User: The target is a DivIVA domain-containing protein from Saccharothrix.

Target sequence: MSFTSHAGKVRDPTLPHAHRVSALKSCVQLYHPLGFQETLEFLRTTAGRFERDENALLAALEVLEQSRAAWQAAVAEYAERRRAEKRAGSRVPREPNPYRPTRWYG

Starting nanobody, numbered sequentially like the target: EVQLVESGGGTVQPGGSLRLSCEVSGTFSGLVVLGWDRQAPGKQRELVATITPRGFTKYADSVKGRFAISRDKDKNTVYLEMNNLKPEDTAVYYCDVFEFDVLEGTISRSWGQGTQVTVSS

Predicted starting complex, target first:
């Protein structure tokens, strides 16, 4: 199941809160820029106790999404640069891909 | 990258009010969340208020109902309004920016030089 699908469940007020929290944790499993536990703790620190508070839950998702969007933009920018290099005849990247972190699933 | 300059600190009586300002210059590389933290003498640094780009706010229990964080995107400025100040609020206050660092592949934190708030009778 995709990040976007899990994020939809986080936002779904018809689901029990515990199920929405599980969906947030699934989002973190798919994208954890600090590591799984450390990303959860960052969300608790910056957004609050999402296990009990709906506003904290939605804020935690927003924090996570802002970080993920920045990562996706960086990956897309690298991919566009590679296409331009390939069209110009370069089959070896001019720079290594700096946007492939080893601790995320993507 | 961004530069952060805090101002608005000072000395006030208990029950008084202050408004801190943080001028942000430069361009965010991947803004995640903005905040204010503080460090009192001999204490660990603590995050007292945060604001998301869409305006969701979170406060430490010790300041709820007394402090308000806000942002003026047009002036690229973050504020902390502090009311009903107490001696335990005495600290250096720092404006925080959390950004996704695309080169390191992680979230990084930046802050300014800080502004002193002193609450004494």
């Amino acid at each position: 199941m995709s990040f976007t699908s899990h994020a939809g469940k986080v936002r779904d007020p018809t689901l029990p809160h515990a199920h929405r929290v599980s969906a947030l944790k699934s989002c973190v499993q798919l994208y954890h820029p600090l590591g799984f536990q450390e990303t959860l703790e960052f969300l608790r620190t910056t957004a609050g106790r999402f296990e009990r508070d709906e506003n904290a839950l939605l804020a935690a998702l927003e924090v996570l999404e802002q970080s993920r969007a920045a990562w996706q933009a960086a990956v897309a920018e690298y991919a566009e640069r590679r296409r331009a290099e390939k069209r110009a005849g370069s089959r070896v990247p001019r720079e290594p891909n700096p946007y492939r972190p080893t601790r995320w699933y993507g | 990258e961004v530069q952060l300059v805090e101002s608005g600190g000072g000395t006030v009586q208990p029950g008084g009010s202050l408004r801190l300002s943080c001028e942000v210059s430069g361009t965010f590389s991947g803004l995640v969340v903005l905040g204010w933290d503080r460090q009192a003498p001999g204490k660990q640094r603590e995050l007292v208020a945060t604001i998301t780009p869409r305006g969701f706010t979170k406060y430490a229990d010790s300041v709820k109902g007394r402090f308000a964080i806000s942002r003026d995107k047009d002036k690229n400025t973050v504020y902390l309004e502090m009311n009903n100040l107490k001696p335990e609020d005495t600290a250096v206050y720092y404006c925080d920016v959390f950004e996704f660092d695309v080169l390191e592949g992680t979230i990084s934190r930046s802050w300014g030089q800080g502004t002193q708030v002193t609450v004494s009778s």

Every structure and effect discussed here comes from computer prediction, not measurement.

In the first round, is T52S/P53R/F100L/G105V a gain or a loss for binding?

Model: Seemingly a large predicted loss, so the starting design remains the baseline. There, the binder's CDR2 residue T52 hydrogen-bonds to target E62, and P53 rests against target Q66. In CDR3, F100 lies against target P33, A70, W71 and W104, while G105 only grazes the surface. The variant has no reliable placement, and no single mutation can be blamed.

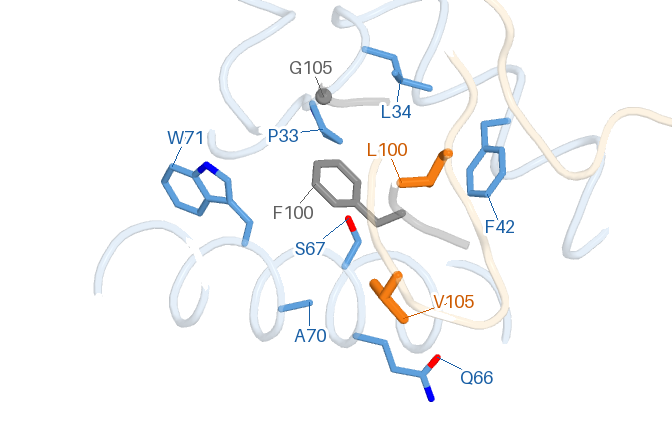
F100L and G105V near target P33, A70 and W71, with old side chains in gray, new ones in orange and target residues in blue. The close-ups each come from a single predicted structure, whose polar contacts are dashed; a bond that most other predictions lack is treated as absent in the text.

User: Could T52I alone cost the binder some of its grip?

Model: Yes, the predicted grip loosens sharply, and no clear binding mode remains. Isoleucine is branched like threonine, but it is larger and has no hydroxyl to offer target E62. Either the missing hydrogen bond or the extra bulk could be responsible.

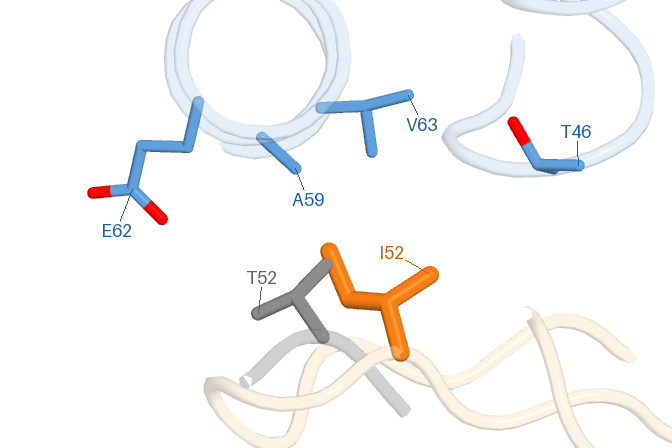
T52I with target T46, A59, E62 and V63.

User: Will the target be bound less tightly after T52R?

Model: Yes, far less tightly in the prediction, which cannot settle on an arrangement. Arginine could in principle pair with the acidic target E62, so charge complementarity is evidently not enough. This spot may only have room for a compact side chain.

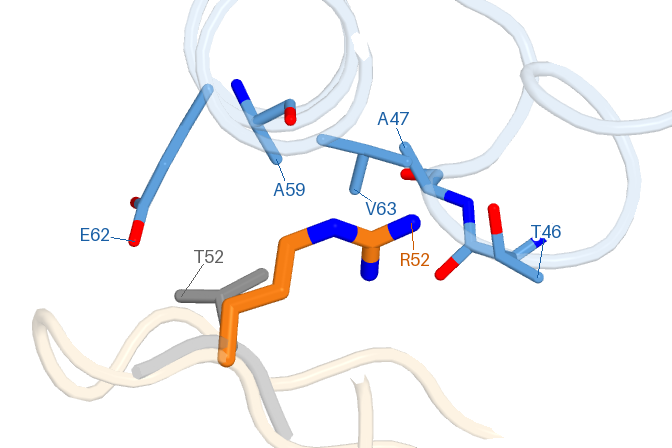
T52R laid onto the baseline pose, with target A59, E62 and V63.

User: Verdict on R54Y/I107G?

Model: Strongly detrimental, as modelled. The binder's R54, in CDR2, leans on target E62 and hydrogen-bonds to it through its own backbone. I107, in CDR3, covers a hydrophobic patch of target P33, L34 and F42, which glycine has no side chain to fill. That is a plausible cause, but both mutations come together and the variant's contacts are uncertain.

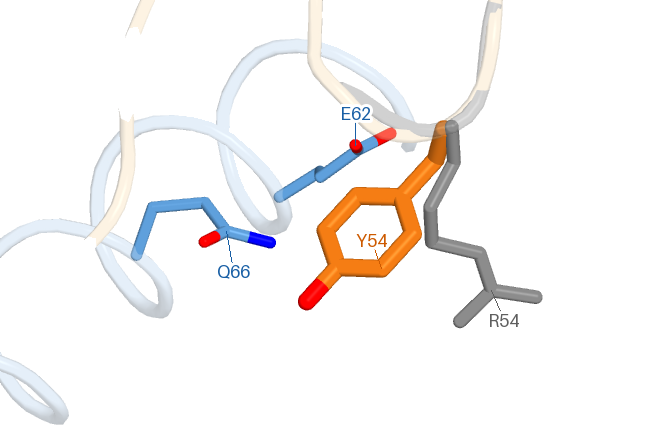
R54Y laid onto the baseline pose, with target E62 and Q66.

User: Does L31Q count as a gain or a loss?

Model: Apparently a heavy loss, with no dependable predicted complex. The binder's L31, in CDR1, only brushes target Q66, so its contacts don't explain the result. The leucine may support the loop's shape in a way that polar glutamine cannot.

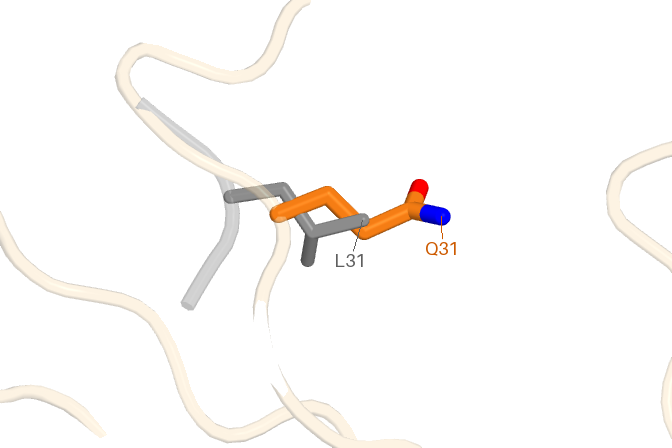
L31Q, with no target residue close enough to be drawn.

User: Could R54Q weaken the binder's hold?

Model: No, the predicted hold stays about as before, and the baseline is unchanged. Glutamine still lies against target E62, although the backbone hydrogen bond goes, and the binder's framework L47 picks up target T46. A positive charge at this position seems dispensable here.

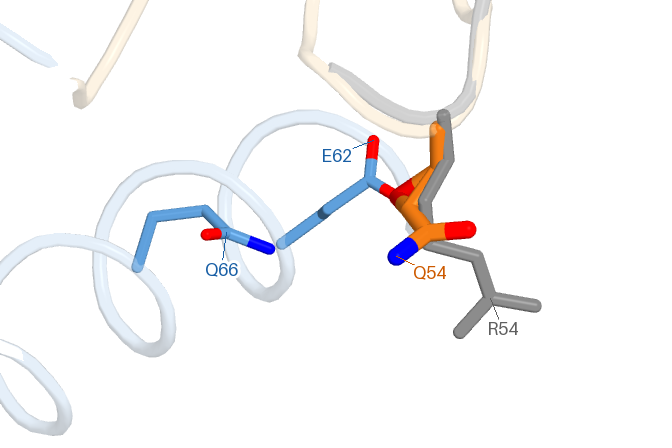
R54Q with target E62 and Q66.

User: Will binding be less tight after F100Y?

Model: Yes, it is expected to be much less tight. The binder's F100 sits among nonpolar target residues, P33, A70, W71 and W104, and adding just a hydroxyl leaves no convincing fit. The site probably lacks either the room or a hydrogen-bond partner for that group.

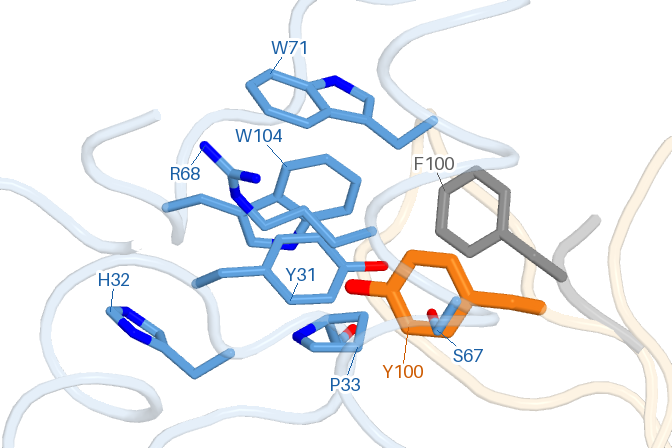
F100Y laid onto the baseline pose, with target P33, W71 and W104.

User: What is the verdict on T52Y/V102M?

Model: Highly detrimental in the prediction, which leaves the binder's position unresolved. Tyrosine puts a large ring where the binder's T52 bonds to target E62, and methionine lengthens the CDR3 side chain touching target A74. The earlier single mutations make T52Y the likelier cause, but this round does not separate the two.

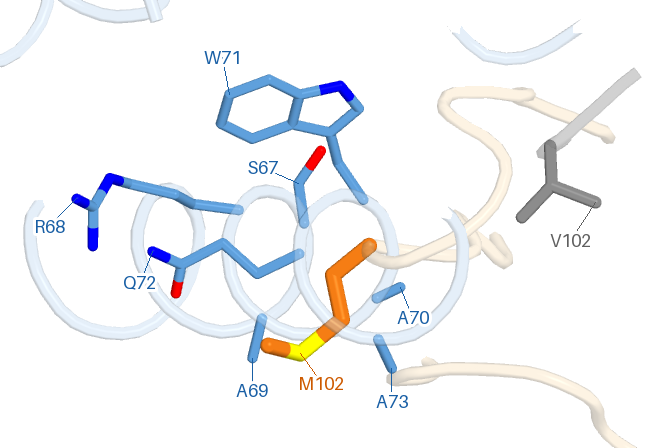
V102M laid onto the baseline pose, with target A70, W71 and A73.

User: Gain or loss for L31P?

Model: Seemingly a severe loss, with no stable placement predicted. Again, the faint contact between binder L31 and target Q66 explains little. Proline restricts the backbone, but flexible glutamine fares badly too, so the shared problem may be that CDR1 needs the leucine side chain.

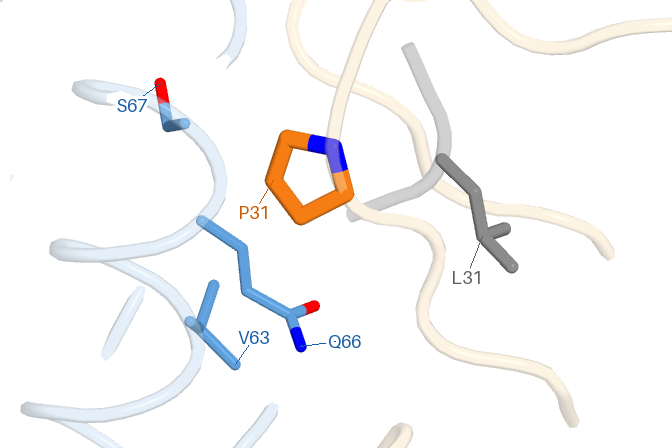
L31P with target V63, Q66 and S67.

User: Could K58N cost the binder some grip?

Model: No, the predicted grip tightens, and this variant becomes the baseline. The binder's K58, in CDR2, hydrogen-bonds to the backbone of target T45 and lies along A47 and G48. The shorter asparagine gives up that bond and sits against target T46 and A47.

Elsewhere, binder L47 meets target T46, binder F56 meets target L58, and binder D61 forms a salt bridge with target R49. Removing the long lysine may let this side of the nanobody settle closer.

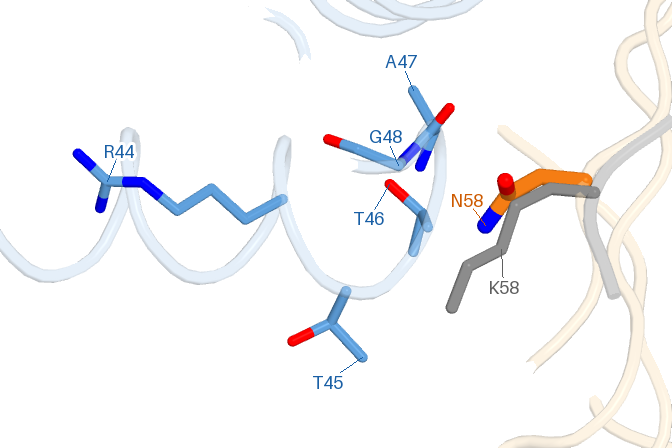
K58N with target T45, T46, A47 and G48.

User: Will the target be held less tightly after V102I?

Model: No, about equally tightly by prediction, so the baseline keeps valine. The binder's V102 now touches target A74 and P98, whereas isoleucine keeps only A74. Extra hydrophobic bulk appears to buy nothing here.

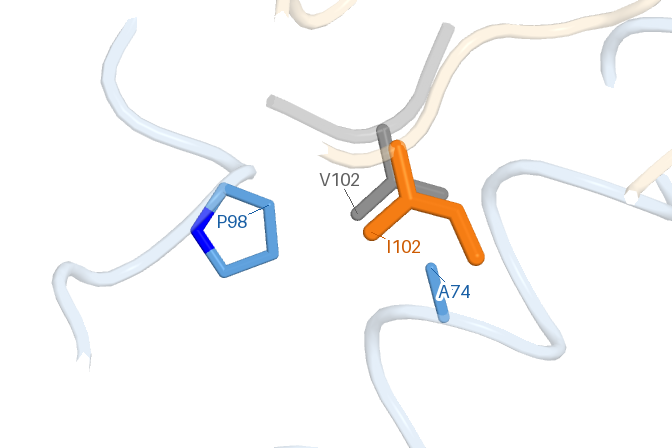
V102I with target A74 and P98.

User: Verdict on V32L/V102S?

Model: Predicted to be beneficial, and both mutations join the baseline. In CDR1, the binder's V32 touches target V63 and S67, while the longer leucine lies against Q66 and S67. Serine at binder position 102 only skims target A74, P98 and Y99.

Binder V33 also gains target V63 and binder F98 gains target T46, though binder I107 loses target S67. A better fit along the target's helices could explain the improvement, but neither mutation can take sole credit.

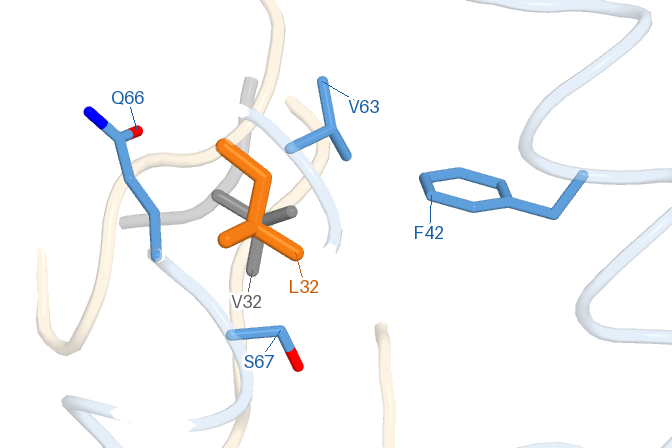
V32L with target F42, V63, Q66 and S67.

User: Is T52E/F56R/E104I/G105I a gain or a loss?

Model: It looks like a major loss, with no trustworthy computed complex. Glutamate replaces the binder's hydrogen-bonding T52 beside target E62, where like charges could repel. Arginine replaces the binder's F56 ring, which rests on target L58, A59 and E62. Binder E104 and G105, in CDR3, hardly reach the target. Position 52 is again suspect, though any of the four could contribute.

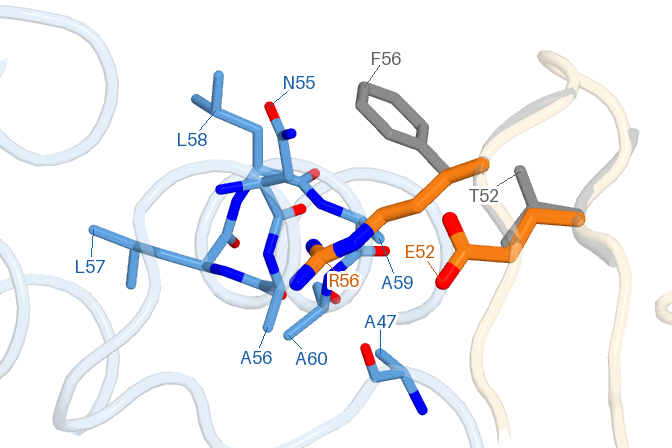
F56R and T52E laid onto the baseline pose, with target L58, A59 and A60.

User: Could G30V/P53F/F56S/F98W loosen the grip?

Model: No, the modelled grip tightens, and all four enter the baseline. The binder's G30, in CDR1, has no consistent contact, whereas valine reaches target Q66 and A70. Phenylalanine at binder position 53 covers target E62 as well as the Q66 that proline touches. Serine at 56 gives up most of the old ring's contact, and tryptophan at 98, in CDR3, keeps target F42 and T46.

Binder T52 now sits against target V63, and binder R54 forms a salt bridge with target E62, while binder L47 lets go of target T46. Broader nonpolar coverage around target Q66 may outweigh the losses, but the individual contributions are unknown.

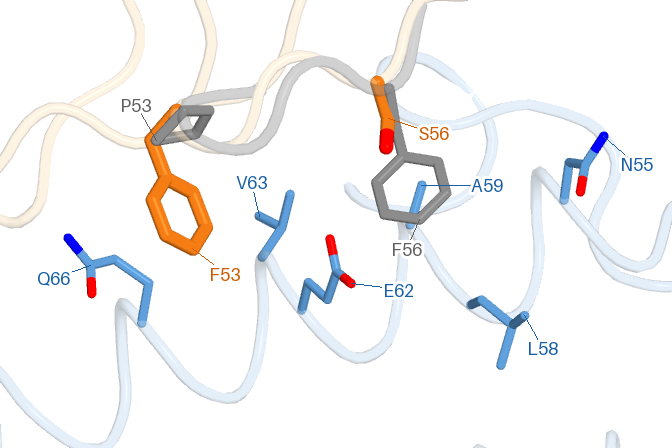
F56S and P53F with target L58, A59, E62 and Q66.

User: Will L32I leave the target less tightly bound?

Model: Yes, less tightly in the prediction, so leucine stays. Isoleucine touches the same target Q66 and S67, but the salt bridge between binder R54 and target E62 disappears. Branching closer to the backbone, as valine also does, may shift how the neighboring loops sit.

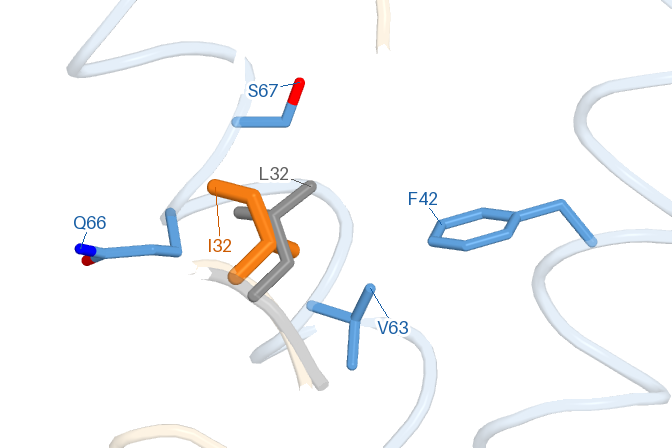
L32I with target V63, Q66 and S67.

User: And the verdict on V33F/T52S/S102D/I107V?

Model: Very detrimental, as computed, and the baseline stands. Binder V33 fits against target T46 and V63, where phenylalanine may be too large. Serine and valine trim the side chains by which binder T52 meets target V63 and binder I107 meets target P33, L34 and F42. Aspartate adds a charge at binder S102, whose backbone now hydrogen-bonds to target Y99. With no credible placement for the variant, these effects cannot be separated.

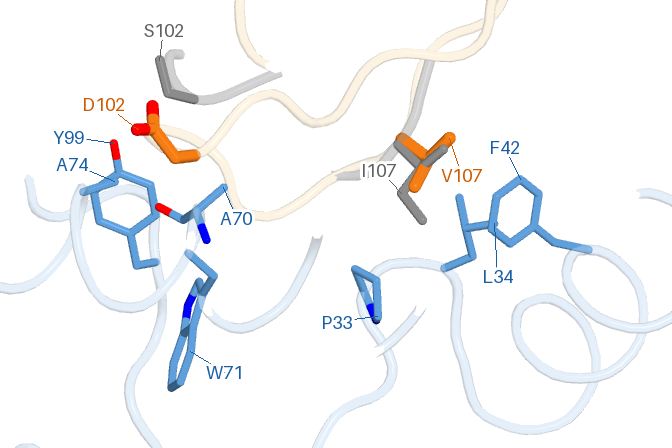
I107V and S102D laid onto the baseline pose, with target P33, L34, F42 and Y99.

User: Which design is best overall, and what does this target want from a binder?

Model: The best carries G30V/V32L/P53F/F56S/K58N/F98W/V102S. It is predicted to bind far better than the start, with a confidently modelled interface.

Its sequence: EVQLVESGGGTVQPGGSLRLSCEVSGTFSVLLVLGWDRQAPGKQRELVATITFRGSTNYADSVKGRFAISRDKDKNTVYLEMNNLKPEDTAVYYCDVWEFDSLEGTISRSWGQGTQVTVSS

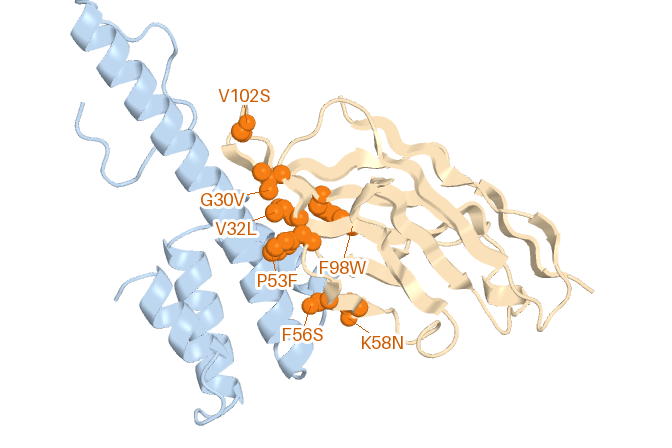
The whole final complex, with the target pale blue, the binder pale orange and side chains that differ from the start as orange spheres.

The predictions favor a largely hydrophobic binder face. V30, L32, V33 and F53 spread over target T46, E62, V63, Q66, S67 and A70. In CDR3, aromatic W98 covers target F42 and T46, F100 meets target A70 and W71, and aliphatic I107 covers target P33, L34 and F42. Several of these arrive or are tested only in combination, so their separate worth is uncertain.

Polar contacts complete the fit. Binder T50 and T106 hydrogen-bond to the backbone of target T46 and P33 respectively, binder S102 uses its backbone to reach target Y99, and binder R54 pairs with target E62.

On the binder, the predictions favor keeping compact threonine at 52, leucine at 31 and phenylalanine at 100, and choosing asparagine over lysine at 58. Positions 54 and 102 tolerate some change. The things to avoid are larger side chains at 52, a hydroxyl on the ring at 100, isoleucine at 32, and glutamine or proline at 31, even though that position scarcely touches the target.